# Substitutions in a minibinder against MJ0127

A loop phenylalanine, last in a run of four ring-bearing side chains, was the most distinctive residue of this site on the putative RNase MJ0127 from Methanocaldococcus jannaschii. All structures and binding effects here, however plausible, were computed rather than measured.

Target sequence: MPKKDVRAFLYDILENMKDIIDFTNDMTFDEFLKDKKTQKAVIRSLEVIGEAVKNLPEDFINKYPQVPWKGMARLRDKLIHHYFGINYEIIWDIVINKVPNDIKEIEEIIKDIEGEDENSI

Starting binder, 67 residues: MATLEDVLKAKNNVELYKALFKLKSQGWTDEQLEEAIRKRAKENGEDETTLKERGDIFLAGYEWFTQ

Modelled complex:
């Protein structure tokens, strides 16, 4: 897999994670539960993130185990069949307590990849 | 320590899926969690399919949270 393709997927993931933070900024959980538009936007972003993860090579996934790649892909797979309701408690926990750290980890991975390109030349 | 009773008597979805999570962390298999859901649905007159789908989403999100 060319490193350009991996970086494109990583930037997709990162952009959608930052969107989730923007969508929920200064919001409480009770407000989130009442805000169907924000719920749909967050769910959409989570689906895009999980789809992008599915395009990442397995050796790349294994190199960076500090990011919960499998959880991201699995959540997307369950969300696309969610006709009987989503458990928004775990969604909110991910948004508030996990996504900010995952953004930082992915930014560091991108820096690491760019450093590898310099050393390879 | 979570037990089957916590699943059967959970007052709301939050308590229910936290109990299922605790049972999973204690070593319960997916089959055991599905059976617990089935028993709760039967005893409480709840829809088994809905409880299972919400449980699947909760456990998938938990994997993201804890991986």
């Amino acid at each position: 897999m060319p490193k350009k393709d991996v970086r494109a997927f990583l930037y997709d993931i990162l952009e959608n994670m930052k969107d989730i933070i923007d969508f929920t900024n200064d919001m409480t959980f009770d407000e989130f539960l009442k805000d169907k538009k924000t719920q749909k936007a967050v769910i959409r972003s989570l689906e895009v993130i999980g789809e992008a993860v599915k395009n990442l090579p397995e050796d790349f996934i294994n190199k960076y185990p500090q990011v919960p790649w499998k959880g991201m892909a699995r959540l997307r797979d369950k969300l696309i069949h969610h006709y009987f309701g989503i458990n928004y408690e775990i969604i909110w926990d991910i948004v508030i307590n996990k996504v900010p750290n995952d953004i930082k980890e992915i930014e560091e991975i991108i820096k690491d990849i760019e450093g590898e390109d310099e050393n390879s030349i | 320590m979570a037990t089957l009773e916590d699943v059967l008597k959970a007052k709301n979805n939050v308590e229910l899926y936290k109990a299922l999570f605790k049972l999973k962390s204690q070593g319960w298999t997916d089959e055991q969690l599905e059976e617990a859901i089935r028993k709760r649905a039967k005893e409480n007159g709840e829809d088994e399919t809905t409880l299972k789908e919400r449980g699947d989403i909760f456990l998938a999100g938990y994997e993201w949270f804890t991986q």

## Mutant 1

V14->Y/Y17->Q underperformed the starting design in silico. The pair added one aromatic ring to binder helix 2 and removed another. Neither design could be placed reliably on the target, so no contacts explained the difference.

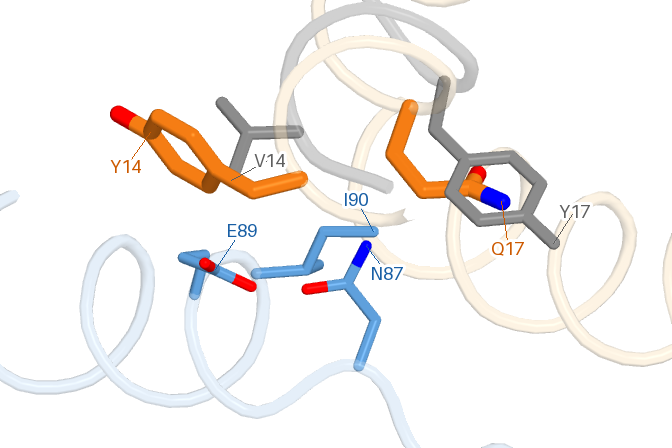
Binder Y17->Q/V14->Y with target N87, E89 and I90, showing old side chains in gray, new ones in orange and target residues in blue. Each close-up shows one of several predicted models, with close polar atoms joined by dashes; a bond that most other predictions lack is treated as absent in the text.

## Mutant 2

Y17->S/K18->Y/F65->I/Q67->W was predicted to be harmful relative to the start. Aromatic groups were redistributed in helix 2 and at the binder's C-terminus, but the binding mode stayed unresolved.

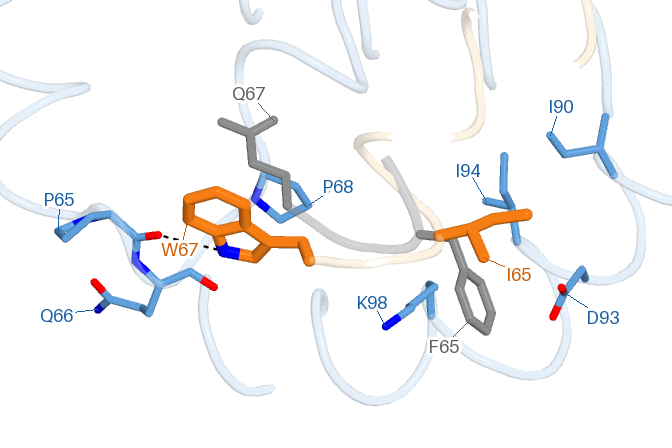
Binder Q67->W/F65->I with target P68, I90, D93, I94 and K98.

## Mutant 3

With E53->W/F58->S/E63->W/W64->Q, predicted affinity fell. Binder helix 4 exchanged two acids for tryptophans and two aromatics for polar residues without finding a definite position on the target. The start remained the running best.

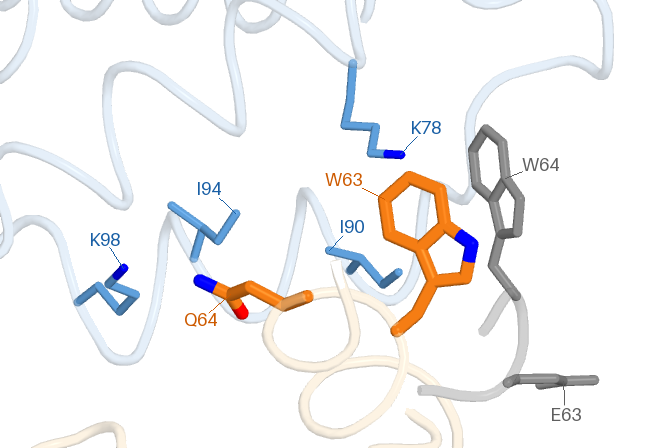
Binder W64->Q/E63->W, the old binder superimposed on the new pose, with target K78, I90, I94 and K98.

## Mutant 4

R54->Y/Q67->N greatly outperformed the start in silico and became the running best. A well-defined complex appeared, with binder helix 4 lying along the target. Binder Y54 hydrogen-bonded through its backbone to the backbone of target G85 and to target N87. It also lay against target N87 and hydrogen-bonded to target E89, while binder N67 rested on target P68.

Replacing a flexible cation with a neutral side chain may have helped seat the helix against the target loop, although neither substitution was tested alone.

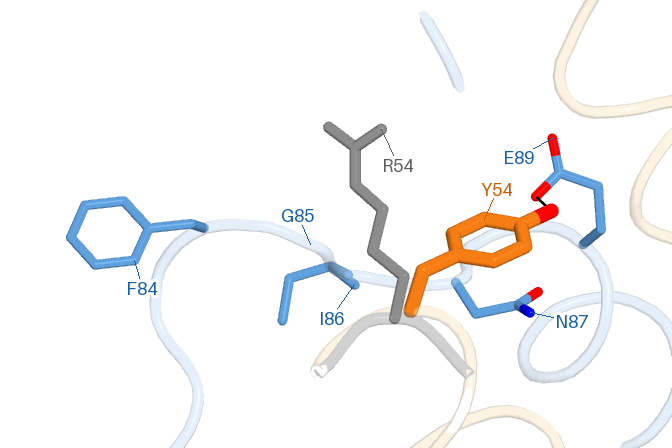
Binder R54->Y with target F84, G85, I86, N87 and E89.

## Mutant 5

V14->K/F21->M/G61->W/F65->W was computed to be strongly unfavorable, and no reliable complex remained. Binder V14 had grazed target F29 and E89, binder F21 had met target I90, and binder F65 had covered target D93, I94 and N97. Binder G61 had sat just within reach of target L75, I90 and I94, where an indole probably lacked room.

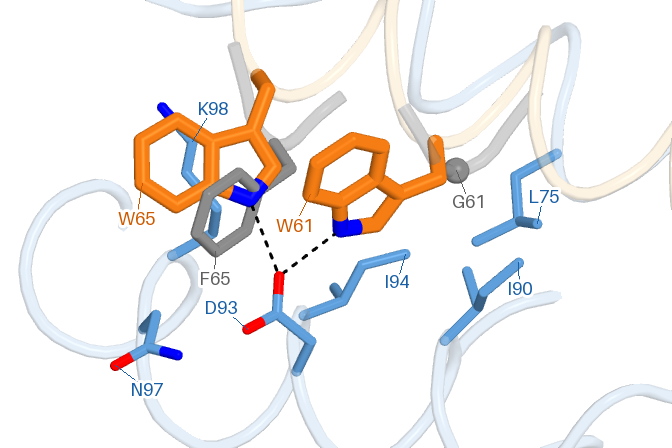
Binder F65->W/G61->W with target L75, I90, D93, I94 and N97.

## Mutant 6

Predicted affinity fell steeply with E63->F/W64->L, and the binder's placement became uncertain. Binder E63 had formed salt bridges with target K70 and R74. Binder W64 had nestled among target L46, P68, G71, M72, L75 and I94 while hydrogen-bonding to target D102. Leucine offered neither the indole's breadth nor its hydrogen-bond donor, a plausible cost in this mostly nonpolar pocket.

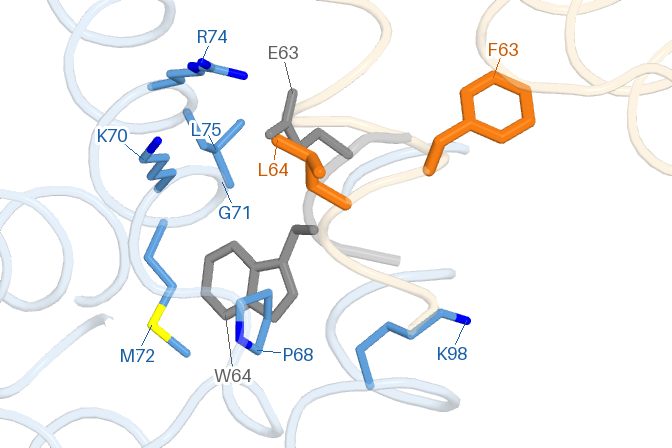
Binder W64->L/E63->F with target P68, K70, M72, R74 and L75.

## Mutant 7

N13->R/T50->M/I57->Y/N67->F underperformed badly in silico, leaving no trustworthy pose. Binder I57 had fitted against target H82, I86 and N87, where tyrosine may have been too long. Binder N13, T50 and N67, previously beside target E89, F84 and P68 respectively, also grew, so the cause remained open.

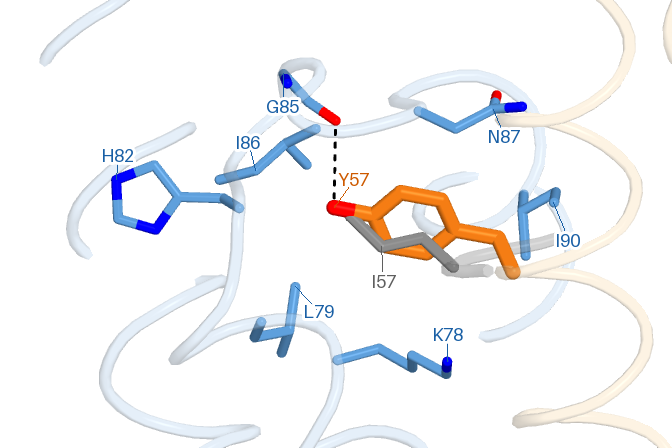
Binder I57->Y with target L79, H82, I86 and N87.

## Mutant 8

E53->N/Y54->I was predicted to be harmless but offered no clear gain, so it was not carried forward. Binder E53 had hydrogen-bonded to the backbone of target Y83, F84 and G85; asparagine kept the bond to target F84 and added one to target H82, which lost its contact with binder D56.

Binder I54 retained the backbone bond to target G85 and the packing on target N87, but lost the hydrogen bonds to target N87 and E89. Tyrosine's hydroxyl therefore seemed dispensable, at least in this pairing.

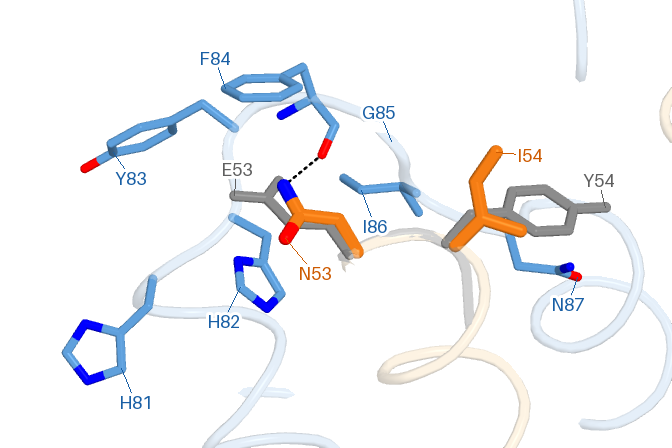
Binder E53->N/Y54->I with target H82, Y83, F84, G85 and N87.

## Mutant 9

The modelled interface deteriorated sharply with G61->V/F65->L. Binder V61 pressed on target I90 and I94, which glycine had only brushed, and binder L65 kept target D93 and I94 while trading target N97 for K98. Elsewhere, binder Y17 lost target E89, and binder E53 lost its bond to the backbone of target Y83. Despite the added packing, branched valine may have nudged the helix out of position.

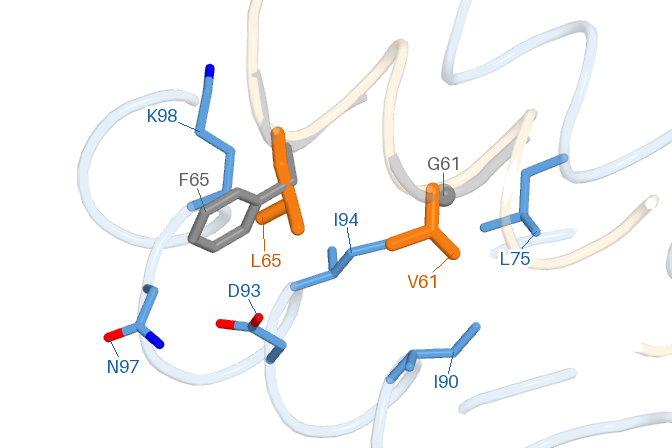
Binder F65->L/G61->V with target L75, I90, D93, I94 and K98.

## Mutant 10

N13->G/Y17->Q/E63->K/N67->I was predicted to be very harmful, and the docking lost definition. Binder Y17 had spread over target E89, I90 and D93, hydrogen-bonding to the last, and glutamine lacked its flat surface. Binder K63 also put a positive charge where an acid had paired with target K70 and R74. Either could have contributed.

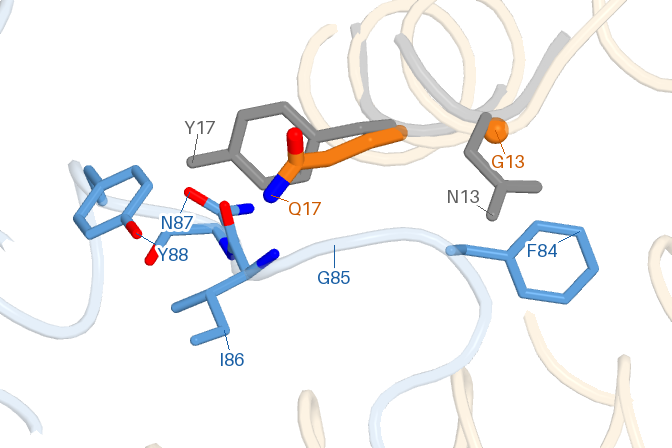
Binder Y17->Q/N13->G, the old binder superimposed on the new pose, with target F84 through Y88.

## Mutant 11

D56->S/A60->W caused a large fall in predicted affinity, with no dependable binding mode. Binder D56 had touched target K78 and hydrogen-bonded to target H82, while binder A60 had tucked against target R74 and L75. Serine may have been too short for the first role, or tryptophan too bulky for the second.

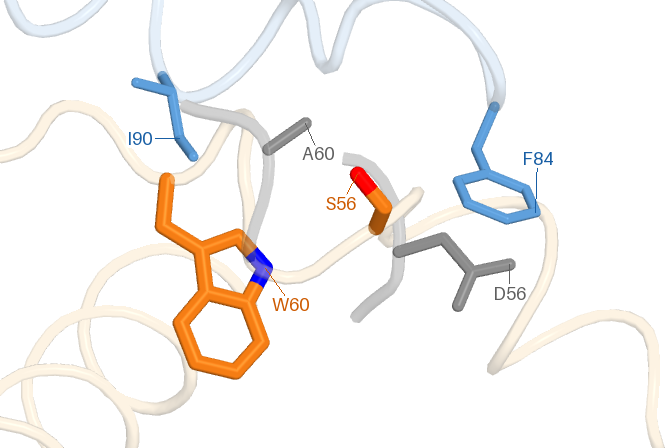
Binder A60->W/D56->S, the old binder superimposed on the new pose, with target F84 and I90.

## Mutant 12

I57->T/F58->S/E63->Y/W64->Y was computed to be highly unfavorable. Binder T57 and S58 both hydrogen-bonded to target N87, but gave up target H82 and I90 respectively. Binder Y63 lay on target R74 without the former salt bridges. Binder Y64 still bonded to target D102 yet no longer reached target L46 or G71, and binder Y17 lost much of its hold. The new polar contacts apparently could not repay the lost packing.

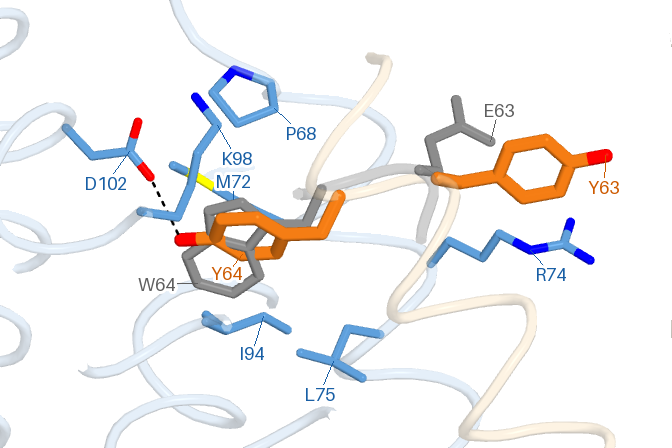
Binder W64->Y/E63->Y with target P68, M72, R74, L75 and D102.

## Mutant 13

With K39->E/E48->F/T50->I/F65->L, the modelled interface improved, giving a new running best. Binder positions 39 and 48 made no lasting target contact before or after. Binder I50 met target F84 as threonine had, perhaps suiting the ring better by being wholly nonpolar. Binder L65 kept target D93 and I94 but released target N97.

Binder E63 lost both salt bridges, suggesting that they were not essential. The tolerance of leucine here also pointed to G61->V as the likelier liability in mutant 9.

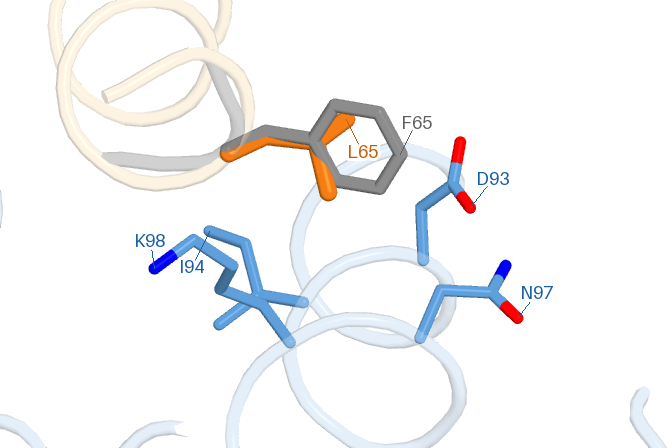
Binder F65->L with target D93, I94, N97 and K98.

## Mutant 14

Y17->H/I57->Y/F58->R/G61->F underperformed the new running best by a wide margin in silico and had no settled placement. Binder Y17 and F58 had both leaned on target I90, a poor partner for more polar replacements. The new rings probably also crowded the helix, since binder I57 had fitted among target L79, H82, I86 and N87, and binder G61 had faced target L75, I90 and I94.

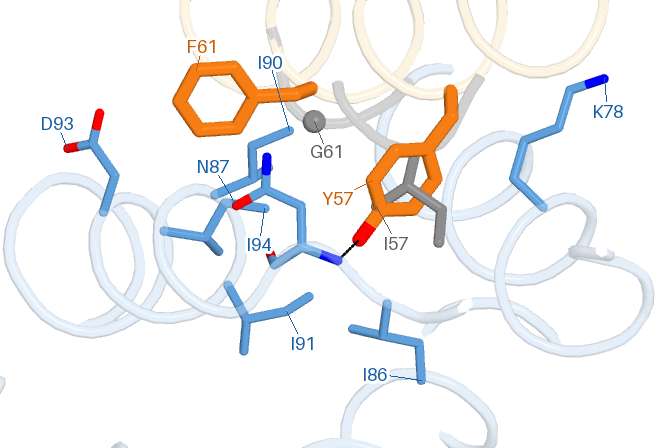
Binder I57->Y/G61->F with target K78, I86, N87, I90 and I94.

## Mutant 15

Predicted affinity dropped heavily with I50->T/Y54->R/E63->A/L65->F, and the complex became ill-defined. Binder E63 had rested on target K70 and G71, while the other substitutions restored starting residues. Binder T50 and F65 had been compatible with docking in mutant 4, so suspicion fell on arginine returning beside target G85 and N87, though the alanine could have contributed.

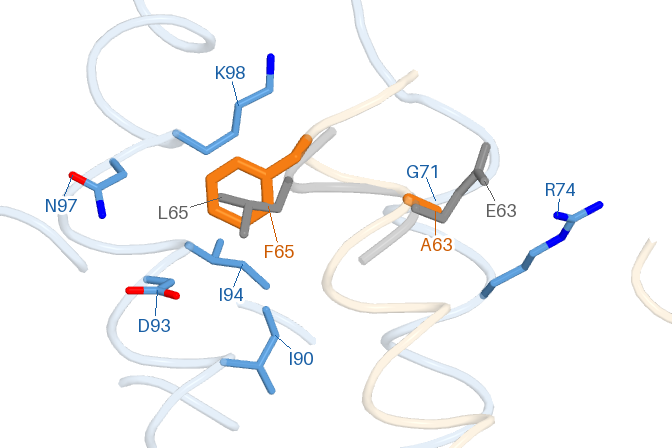
Binder L65->F/E63->A with target G71, R74, D93 and I94.

## Mutant 16

E43->K/Y54->F/G61->A/E63->D made the modelled interface deteriorate severely. Binder F54 still touched target N87 but lost the hydrogen bonds to target G85, N87 and E89, and binder I50 left target F84. Binder A61 met target I90, binder D63 paired with target R74 in place of binder D30, and binder K43 stayed off the interface.

Because mutant 8 had tolerated losing the hydroxyl, displacement from the target loop seemed the better explanation, possibly caused by the added methyl at binder position 61.

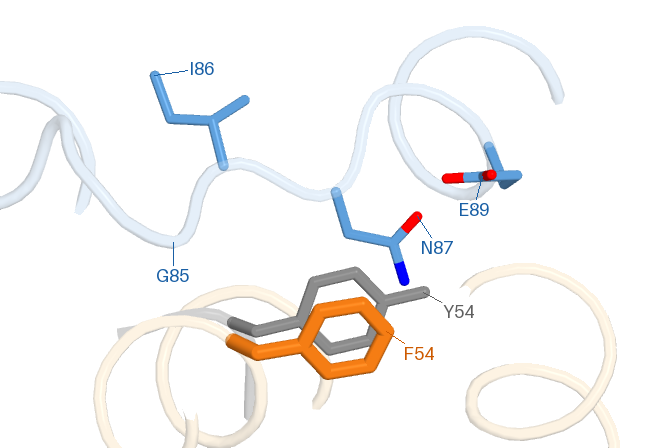
Binder Y54->F with target G85, I86, N87 and E89.

## Mutant 17

N12->D/K18->I/E31->A/G55->L was predicted to be slightly helpful and was kept. None of these binder positions engaged the target consistently before or after, so contacts did not explain the gain. Replacing a glycine may have steadied helix 4.

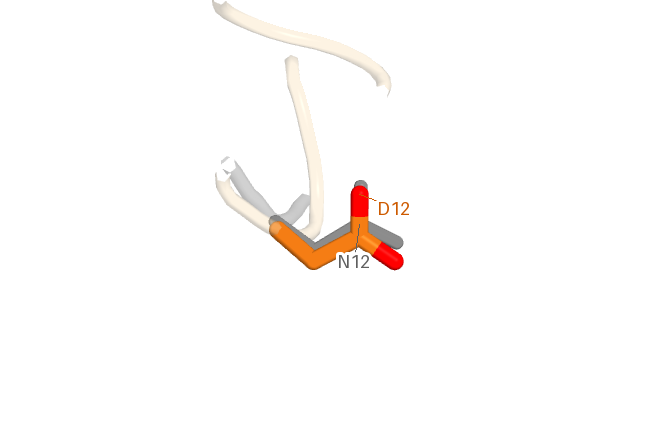
Binder N12->D, with no target residue near enough to be drawn.

## The overall best design

Mutant 17, which also carried the substitutions of mutants 4 and 13, was the overall best. It far outperformed the start in silico and had a well-defined predicted interface.

Final sequence: MATLEDVLKAKDNVELYIALFKLKSQGWTDAQLEEAIRERAKENGEDFTILKEYLDIFLAGYEWLTN

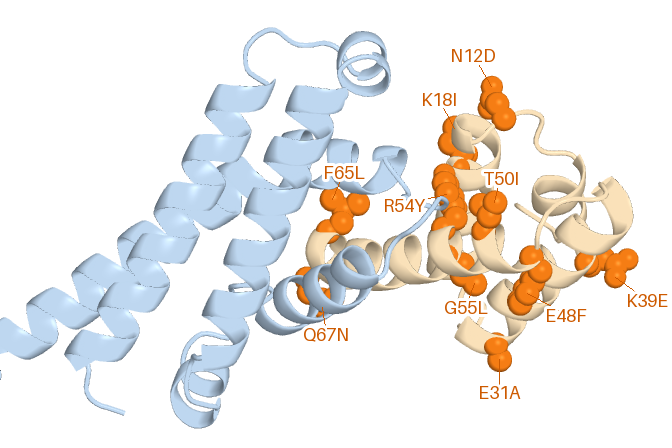
The whole final complex, with the target in pale blue, the binder in pale orange and side chains that differ from the start as orange spheres.

## What the predictions favored

The predictions favored one binder helix spanning the target's loop and its nonpolar helical face. At the loop, binder I50 offered a nonpolar surface to target F84, E53 of the binder accepted hydrogen bonds from the target backbone, and binder I57 fitted compactly beside target I86. Binder position 54 did best with tyrosine, or isoleucine alongside binder N53, both keeping the backbone bond to target G85.

On the helical face, binder W64 filled the pocket around target M72 and L75 and bonded to target D102. Binder Y17, F58 and L65 supplied aromatic and aliphatic cover for target I90, D93 and I94, while small binder A60 and G61 appeared to permit close approach.

Since substitutions always came in groups, these preferences remained inferences. The predictions argued against enlarging binder positions 60 or 61, placing tyrosine at 57 or arginine at 54, and shrinking binder Y17 or W64. They also favored keeping binder E63, whose salt bridges seemed optional but whose replacements appeared only in poorer designs.